# Designing a minibinder for a bacterial nucleotidyltransferase family protein

Target: MRYRDYEEFIAALNAHDVRHLIVGAHAVAFHATPRATNLDIYLGPEEGNATRALAALRAFFGGADLEYSVANLTDPNMVIQLGVAPVRIDLLTSLDGVSSFDEAWDRRVDAGYGPVAAHYLGLEDLIAAKEAAGRPQDRADVASLSKKRAKKKD

Starting binder: MDRSRNYIIVDIFAKNNEELIDFIIEAFEEEFPDKIEDVKISKNDDGNIVLTFFIRAEDKDIDADRVNELRERIVEKFPDGILYISLLFRR

All structures and outcomes here come from computational prediction, and real binding may differ.

## The binder's fourth strand and its surroundings

Problem: Binder F13, on the first strand, packs against target F61, A64 and L66. Binder L87, on the fourth, pairs its backbone with target Q81 and rests against it. What do F13Y and L87Y do together?

Solution: Predicted affinity is lower, and the starting design remains the running best. The mutant cannot be placed reliably on the target. A hydroxyl in a greasy patch or a bulky ring beside the paired strands could be responsible.

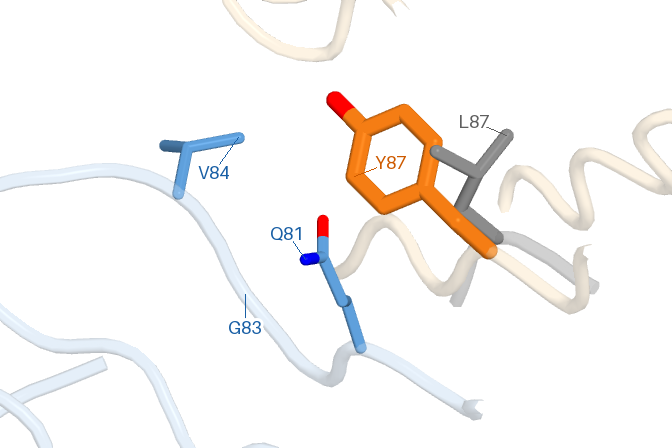
L87Y beside target Q81, G83 and V84, with the old side chain gray, the new one orange and target residues blue. Each close-up shows one of several predicted models, with close polar atoms joined by dashes; some don't hold up in repeat predictions, and the text doesn't count them.

Problem: Binder D11 grazes target L66 and E67, while binder L88 nestles among target Y68, N72, M78 and I80. How does a mutant with D11Y and L88V fare?

Solution: It scores level with the running best and is set aside. Y11 hydrogen-bonds to the target E67 backbone and packs on Y68, but the shorter V88 reaches only Y68 and I80. Gains and losses may cancel.

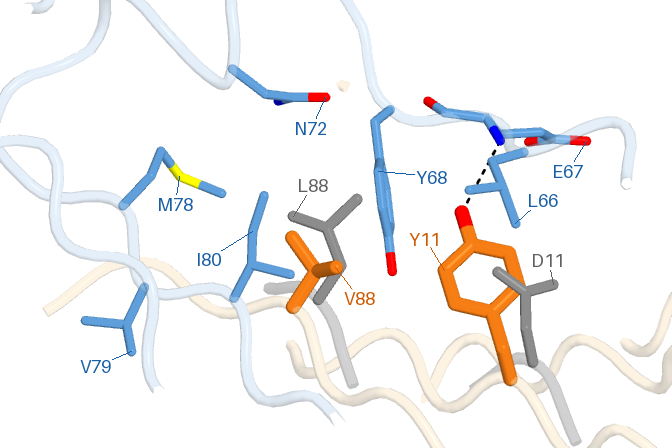
L88V and D11Y with target L66, E67, Y68, N72, M78 and I80.

Problem: Binder D46, in a loop, brushes target G62, and binder F54, on the third strand, lies against target E67. What follows from D46E and F54L?

Solution: Predicted affinity hardly moves, and neither mutation is kept. E46 still only brushes G62, and L54 has no lasting target contact, suggesting that the ring's contact with E67 contributes little.

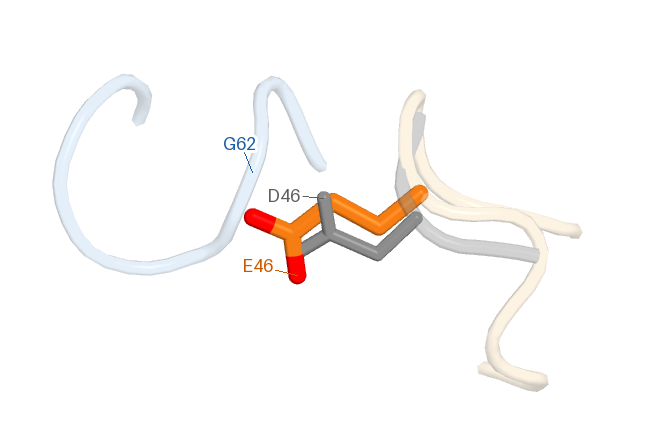
D46E near target G62.

Problem: Binder D2 makes no stable target contact, and binder L87 both pairs with and packs on target Q81. What happens with D2N and L87I?

Solution: The mutant is predicted to bind about as tightly, so the running best stands. N2 stays off the interface. I87 loses the packing but preserves the backbone hydrogen bond, probably the more important interaction here.

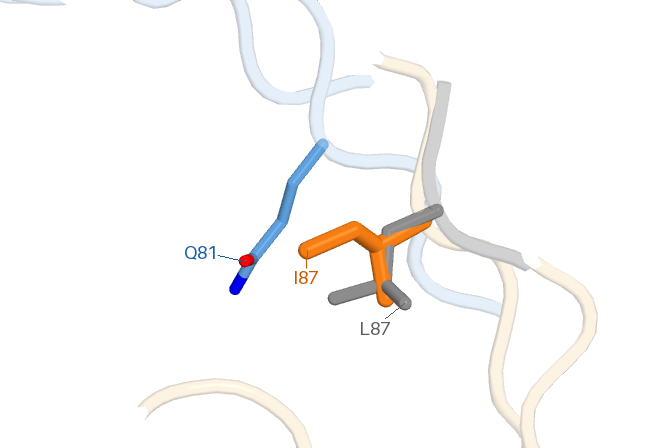
L87I beside target Q81.

Problem: Binder M1 has no settled target contact, while binder F89 pairs its backbone with target V79 and packs against it. What is the effect of M1H and F89Y?

Solution: Predicted affinity is higher, and this mutant becomes the running best. H1 remains off the interface and Y89 repeats the phenylalanine's interactions, so the contacts do not explain the gain.

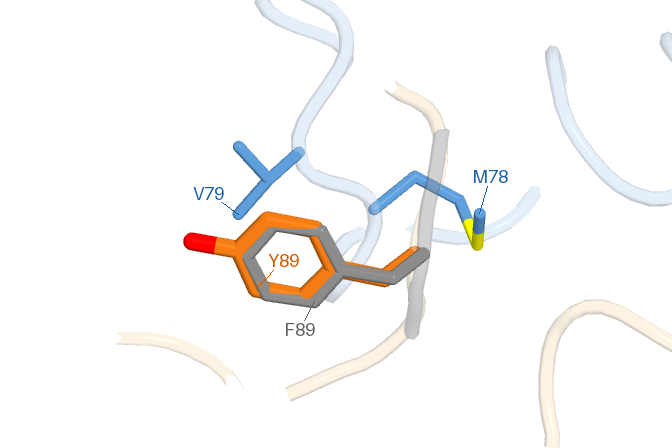
F89Y with target M78 and V79.

Problem: Binder D46 lightly touches target G62, and binder L88 sits among target Y68, N72, M78 and I80. How do D46N and L88S change the prediction?

Solution: The mutant scores below the running best and is dropped. No dependable bound arrangement emerges. A small, polar serine plausibly leaves this largely hydrophobic patch uncovered, though D46N may contribute.

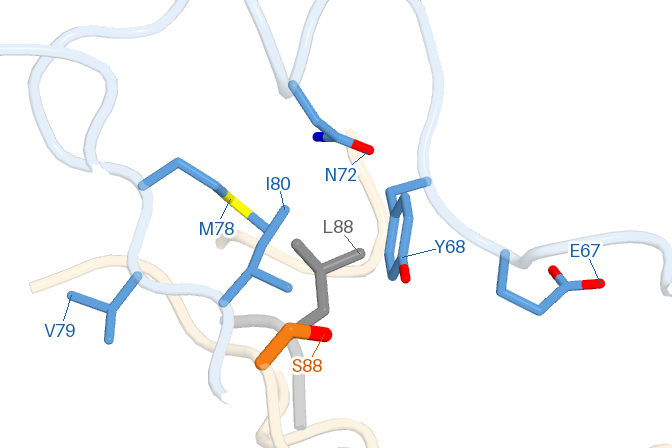
L88S with target Y68, N72, M78 and I80.

Problem: Binder V50, on the third strand, skims target A64. Binder I85, on the fourth, packs on target G83 and shares a backbone hydrogen bond with it. What comes of V50I and I85V?

Solution: Predicted affinity is essentially unchanged, and both are left behind. The longer I50 packs on target A64, while V85 retains only the backbone bond. Adding a methyl group at one site may offset removing one at the other.

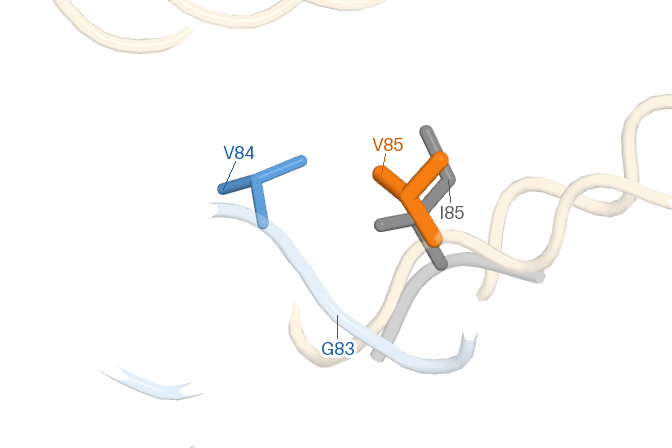
I85V beside target G83 and V84.

Problem: Binder R71, on the second helix, grazes target G83, V84 and A85. Binder R90 forms a salt bridge with target D75 and packs on N77 and M78. What about R71W with R90H?

Solution: The mutant ties with the running best and is not adopted. W71 makes no sustained contact. H90 keeps the packing and hydrogen-bonds to D75, while binder R5 takes up a salt bridge to that aspartate, perhaps compensating.

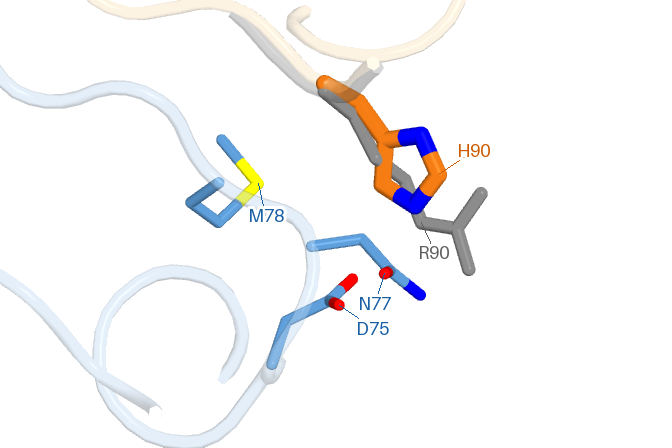
R90H with target D75, N77 and M78.

## The binder's first strand and target F61 to Y68

Problem: In the running best, binder D11 packs on target L66, and binder F13 on target F61, A64 and L66. What do D11N and F13I do?

Solution: The mutant is predicted to bind much more tightly and becomes the running best. N11 adds a hydrogen bond to the L66 backbone, while I13 only grazes F61. Binder I9 shifts from target E67 to Y68, binder V50 packs on target A64, and binder S86 meets target F61.

Asparagine can donate a hydrogen bond where aspartate normally cannot, and it removes a negative charge near target E67. The smaller I13 may also let the surfaces settle together. Either mutation, or both, could account for the gain.

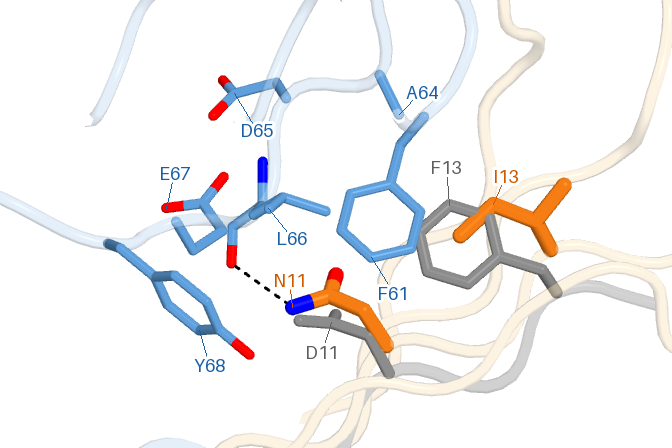
D11N and F13I with target F61, A64, L66, E67 and Y68.

## Along target V79 to A85

Problem: Binder R71 makes glancing contact with target V84, and binder Y89 pairs with and packs on target V79. How does the combination of R71E and Y89M compare?

Solution: Predicted affinity is similar, leaving the running best in place. E71 packs on target V84, hydrogen-bonds to the A85 backbone and forms a salt bridge with target R88. M89 keeps the backbone pairing but loses the packing, and binder S86 loses its bond to the target Q81 backbone. These losses may balance the gains.

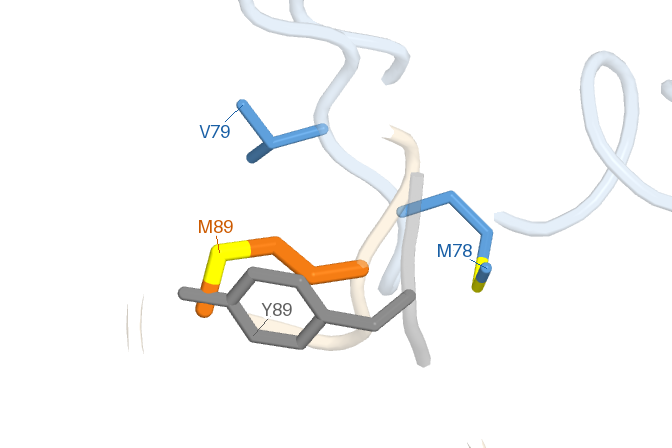
Y89M with target M78 and V79.

Problem: Binder K40, on the second strand, forms a salt bridge with target E67, and binder L87 pairs with and leans on target Q81. What results from K40F and L87I?

Solution: This mutant scores about the same and is not carried forward. F40 packs on E67 in place of the charge pair, suggesting that the salt bridge is dispensable. I87 again keeps only its backbone bond, and binder S86 lets go of the target Q81 backbone.

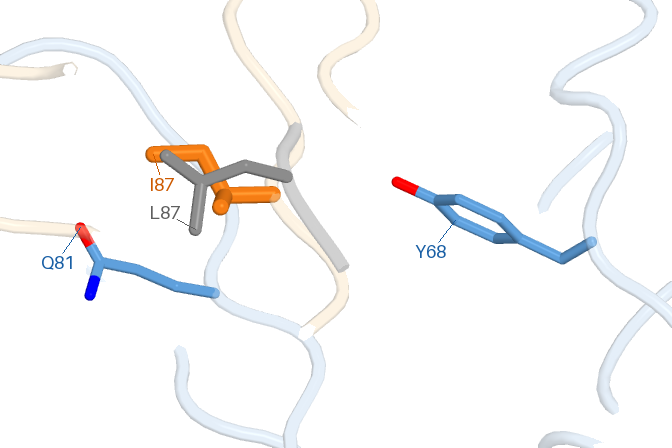
L87I with target Y68 and Q81.

Problem: Neither binder Y7, on the first strand, nor binder A64, on the second helix, touches the target consistently. What do Y7V and A64S bring?

Solution: The mutant scores above the running best and replaces it. V7 stays off the interface, but the hydroxyl of S64 hydrogen-bonds to target Q81. That bond is a plausible reason, although valine favors strands and could also help the binder's fold.

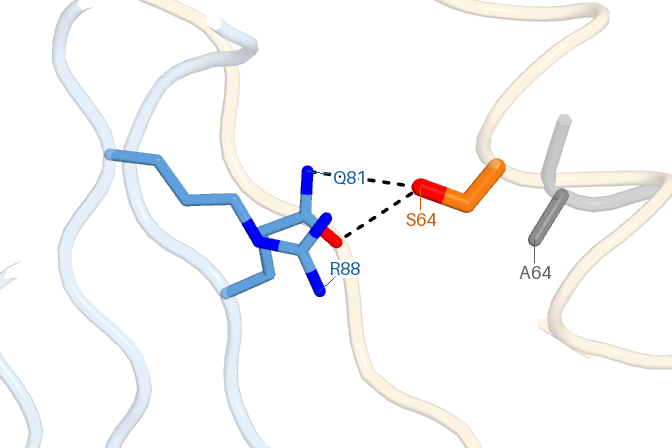
Binder A64S with target Q81 and R88.

Problem: Binder V67, on the second helix, has no regular target contact. Binder I85 now packs on target V84 while pairing with G83. What is predicted for V67A and I85P?

Solution: Predicted affinity is much lower, and the mutant is discarded. A67 stays off the interface, and P85 keeps a backbone bond to G83 but packs there instead of on V84. Binder S86 loses target F61 and its backbone's bond to target Y68, while binder N68 trades target V84 for Q81. Proline, rigid and lacking a backbone NH, probably distorts the strand.

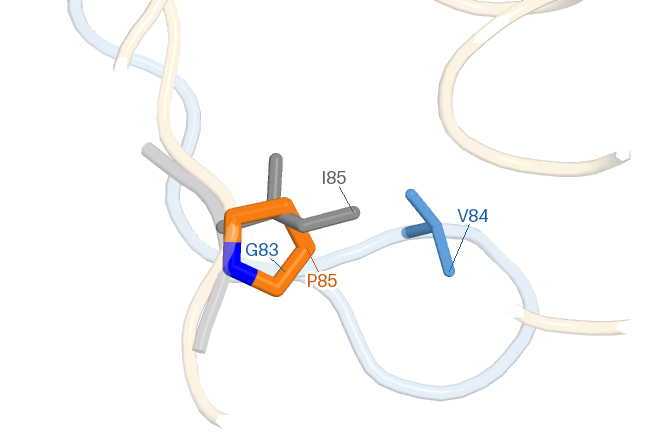
I85P, from the mutant with V67A, beside target G83 and V84.

Problem: Binder F54 rests on target E67, and binder I85 contacts target G83 and V84. What happens when F54K accompanies I85P?

Solution: The mutant is predicted to bind far more weakly and is also dropped. K54 finds no stable partner, despite the acidic E67 nearby. Binder S86 suffers the same losses, and binder N68 again leaves target V84. The repeated pattern points to proline, though it is never tested alone.

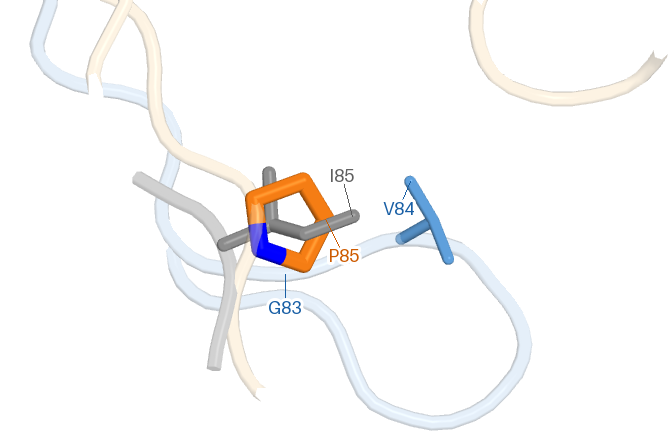
I85P, from the mutant with F54K, beside target G83 and V84.

Problem: Binder D38, on the second strand, lacks a lasting target contact, and binder N68, on the second helix, packs on target V84. How do D38K and N68K fare?

Solution: Predicted affinity stays about level, and the running best is retained. K38 finds no partner, the longer K68 reaches target A85 as well as V84, and binder K40 gains a salt bridge to target D65. These contacts may be too exposed to add much.

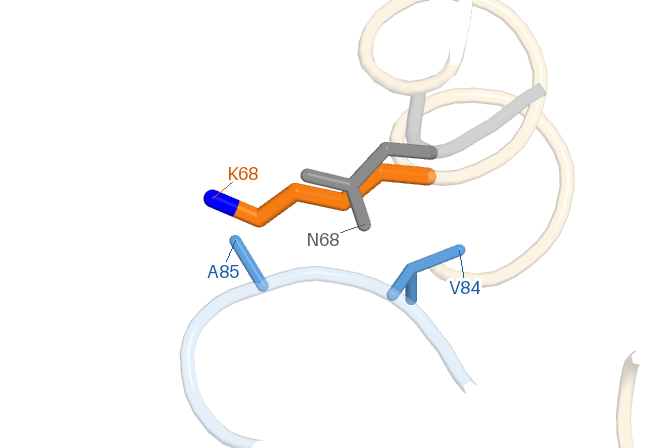
N68K with target V84 and A85.

## Target G62 and the patches around F61 and Y68

Problem: Binder D38 is off the interface, while binder D45, in a loop, packs on target G62 and shares a backbone hydrogen bond with it. What do D38K and D45E do?

Solution: The mutant scores alongside the running best and is passed over. E45 keeps those contacts and extends to target G63, K38 stays unengaged, and binder K40 again pairs with target D65. A backbone bond should be largely indifferent to an extra side-chain methylene.

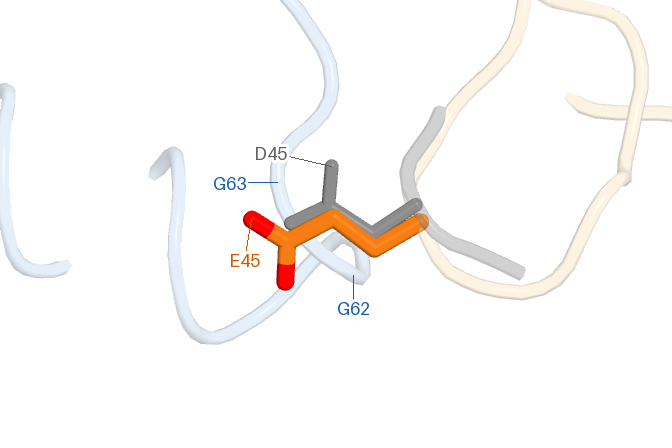
D45E with target G62 and G63.

Problem: Binder I13 now packs on target F61, and binder L88 on target Y68, N72, M78 and I80. What follows from I13G and L88F?

Solution: Predicted affinity is far lower, so neither is kept. G13 loses contact with the target, and F88 touches E67 instead of N72. Binder I9 and N11 lose their contacts with target Y68, and binder N44 its bond to the target F61 backbone. Glycine may loosen the first strand, the larger ring may displace Y68, or both.

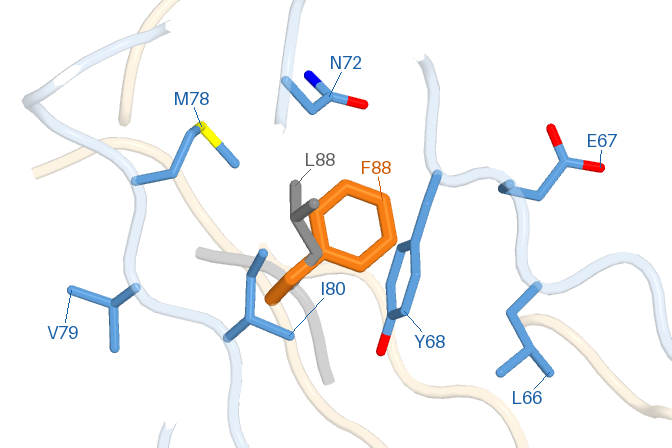
L88F with target E67, Y68, N72, M78 and I80.

## The complete interface

The overall best carries M1H, Y7V, D11N, F13I, A64S and F89Y. It has a confidently modelled interface and is predicted to bind much more tightly than the starting design.

Final binder: HDRSRNVIIVNIIAKNNEELIDFIIEAFEEEFPDKIEDVKISKNDDGNIVLTFFIRAEDKDIDSDRVNELRERIVEKFPDGILYISLLYRR

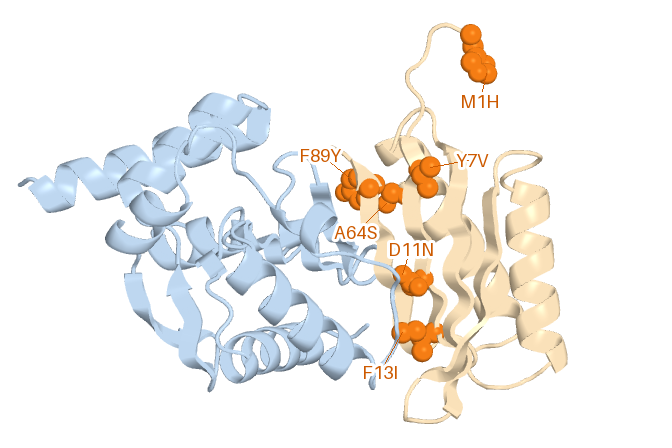
The whole final complex, with the target pale blue, the binder pale orange and side chains that differ from the start as orange spheres.

The predictions favor a binder strand whose positions 85, 87, 89 and 91 pair with the backbone of target G83, Q81, V79 and N77. Isoleucine or valine suits 85, leucine or isoleucine 87, and tyrosine or methionine 89. Binder 88 is best served by a medium-sized aliphatic side chain against target Y68, M78 and I80, and 90 by a hydrogen-bond donor facing target D75.

Around this strand, they favor a neutral amide at binder 11 for target L66 and Y68, isoleucine at 13 against target F61, and serine at 64 for target Q81, although each arrives with a partner mutation. Extra salt bridges bring no clear predicted gain.

The clearest thing to avoid is proline at binder 85. Serine or phenylalanine at 88, glycine or tyrosine at 13, and tyrosine at 87 are also suspect, each appearing only in a double mutant predicted to bind more weakly.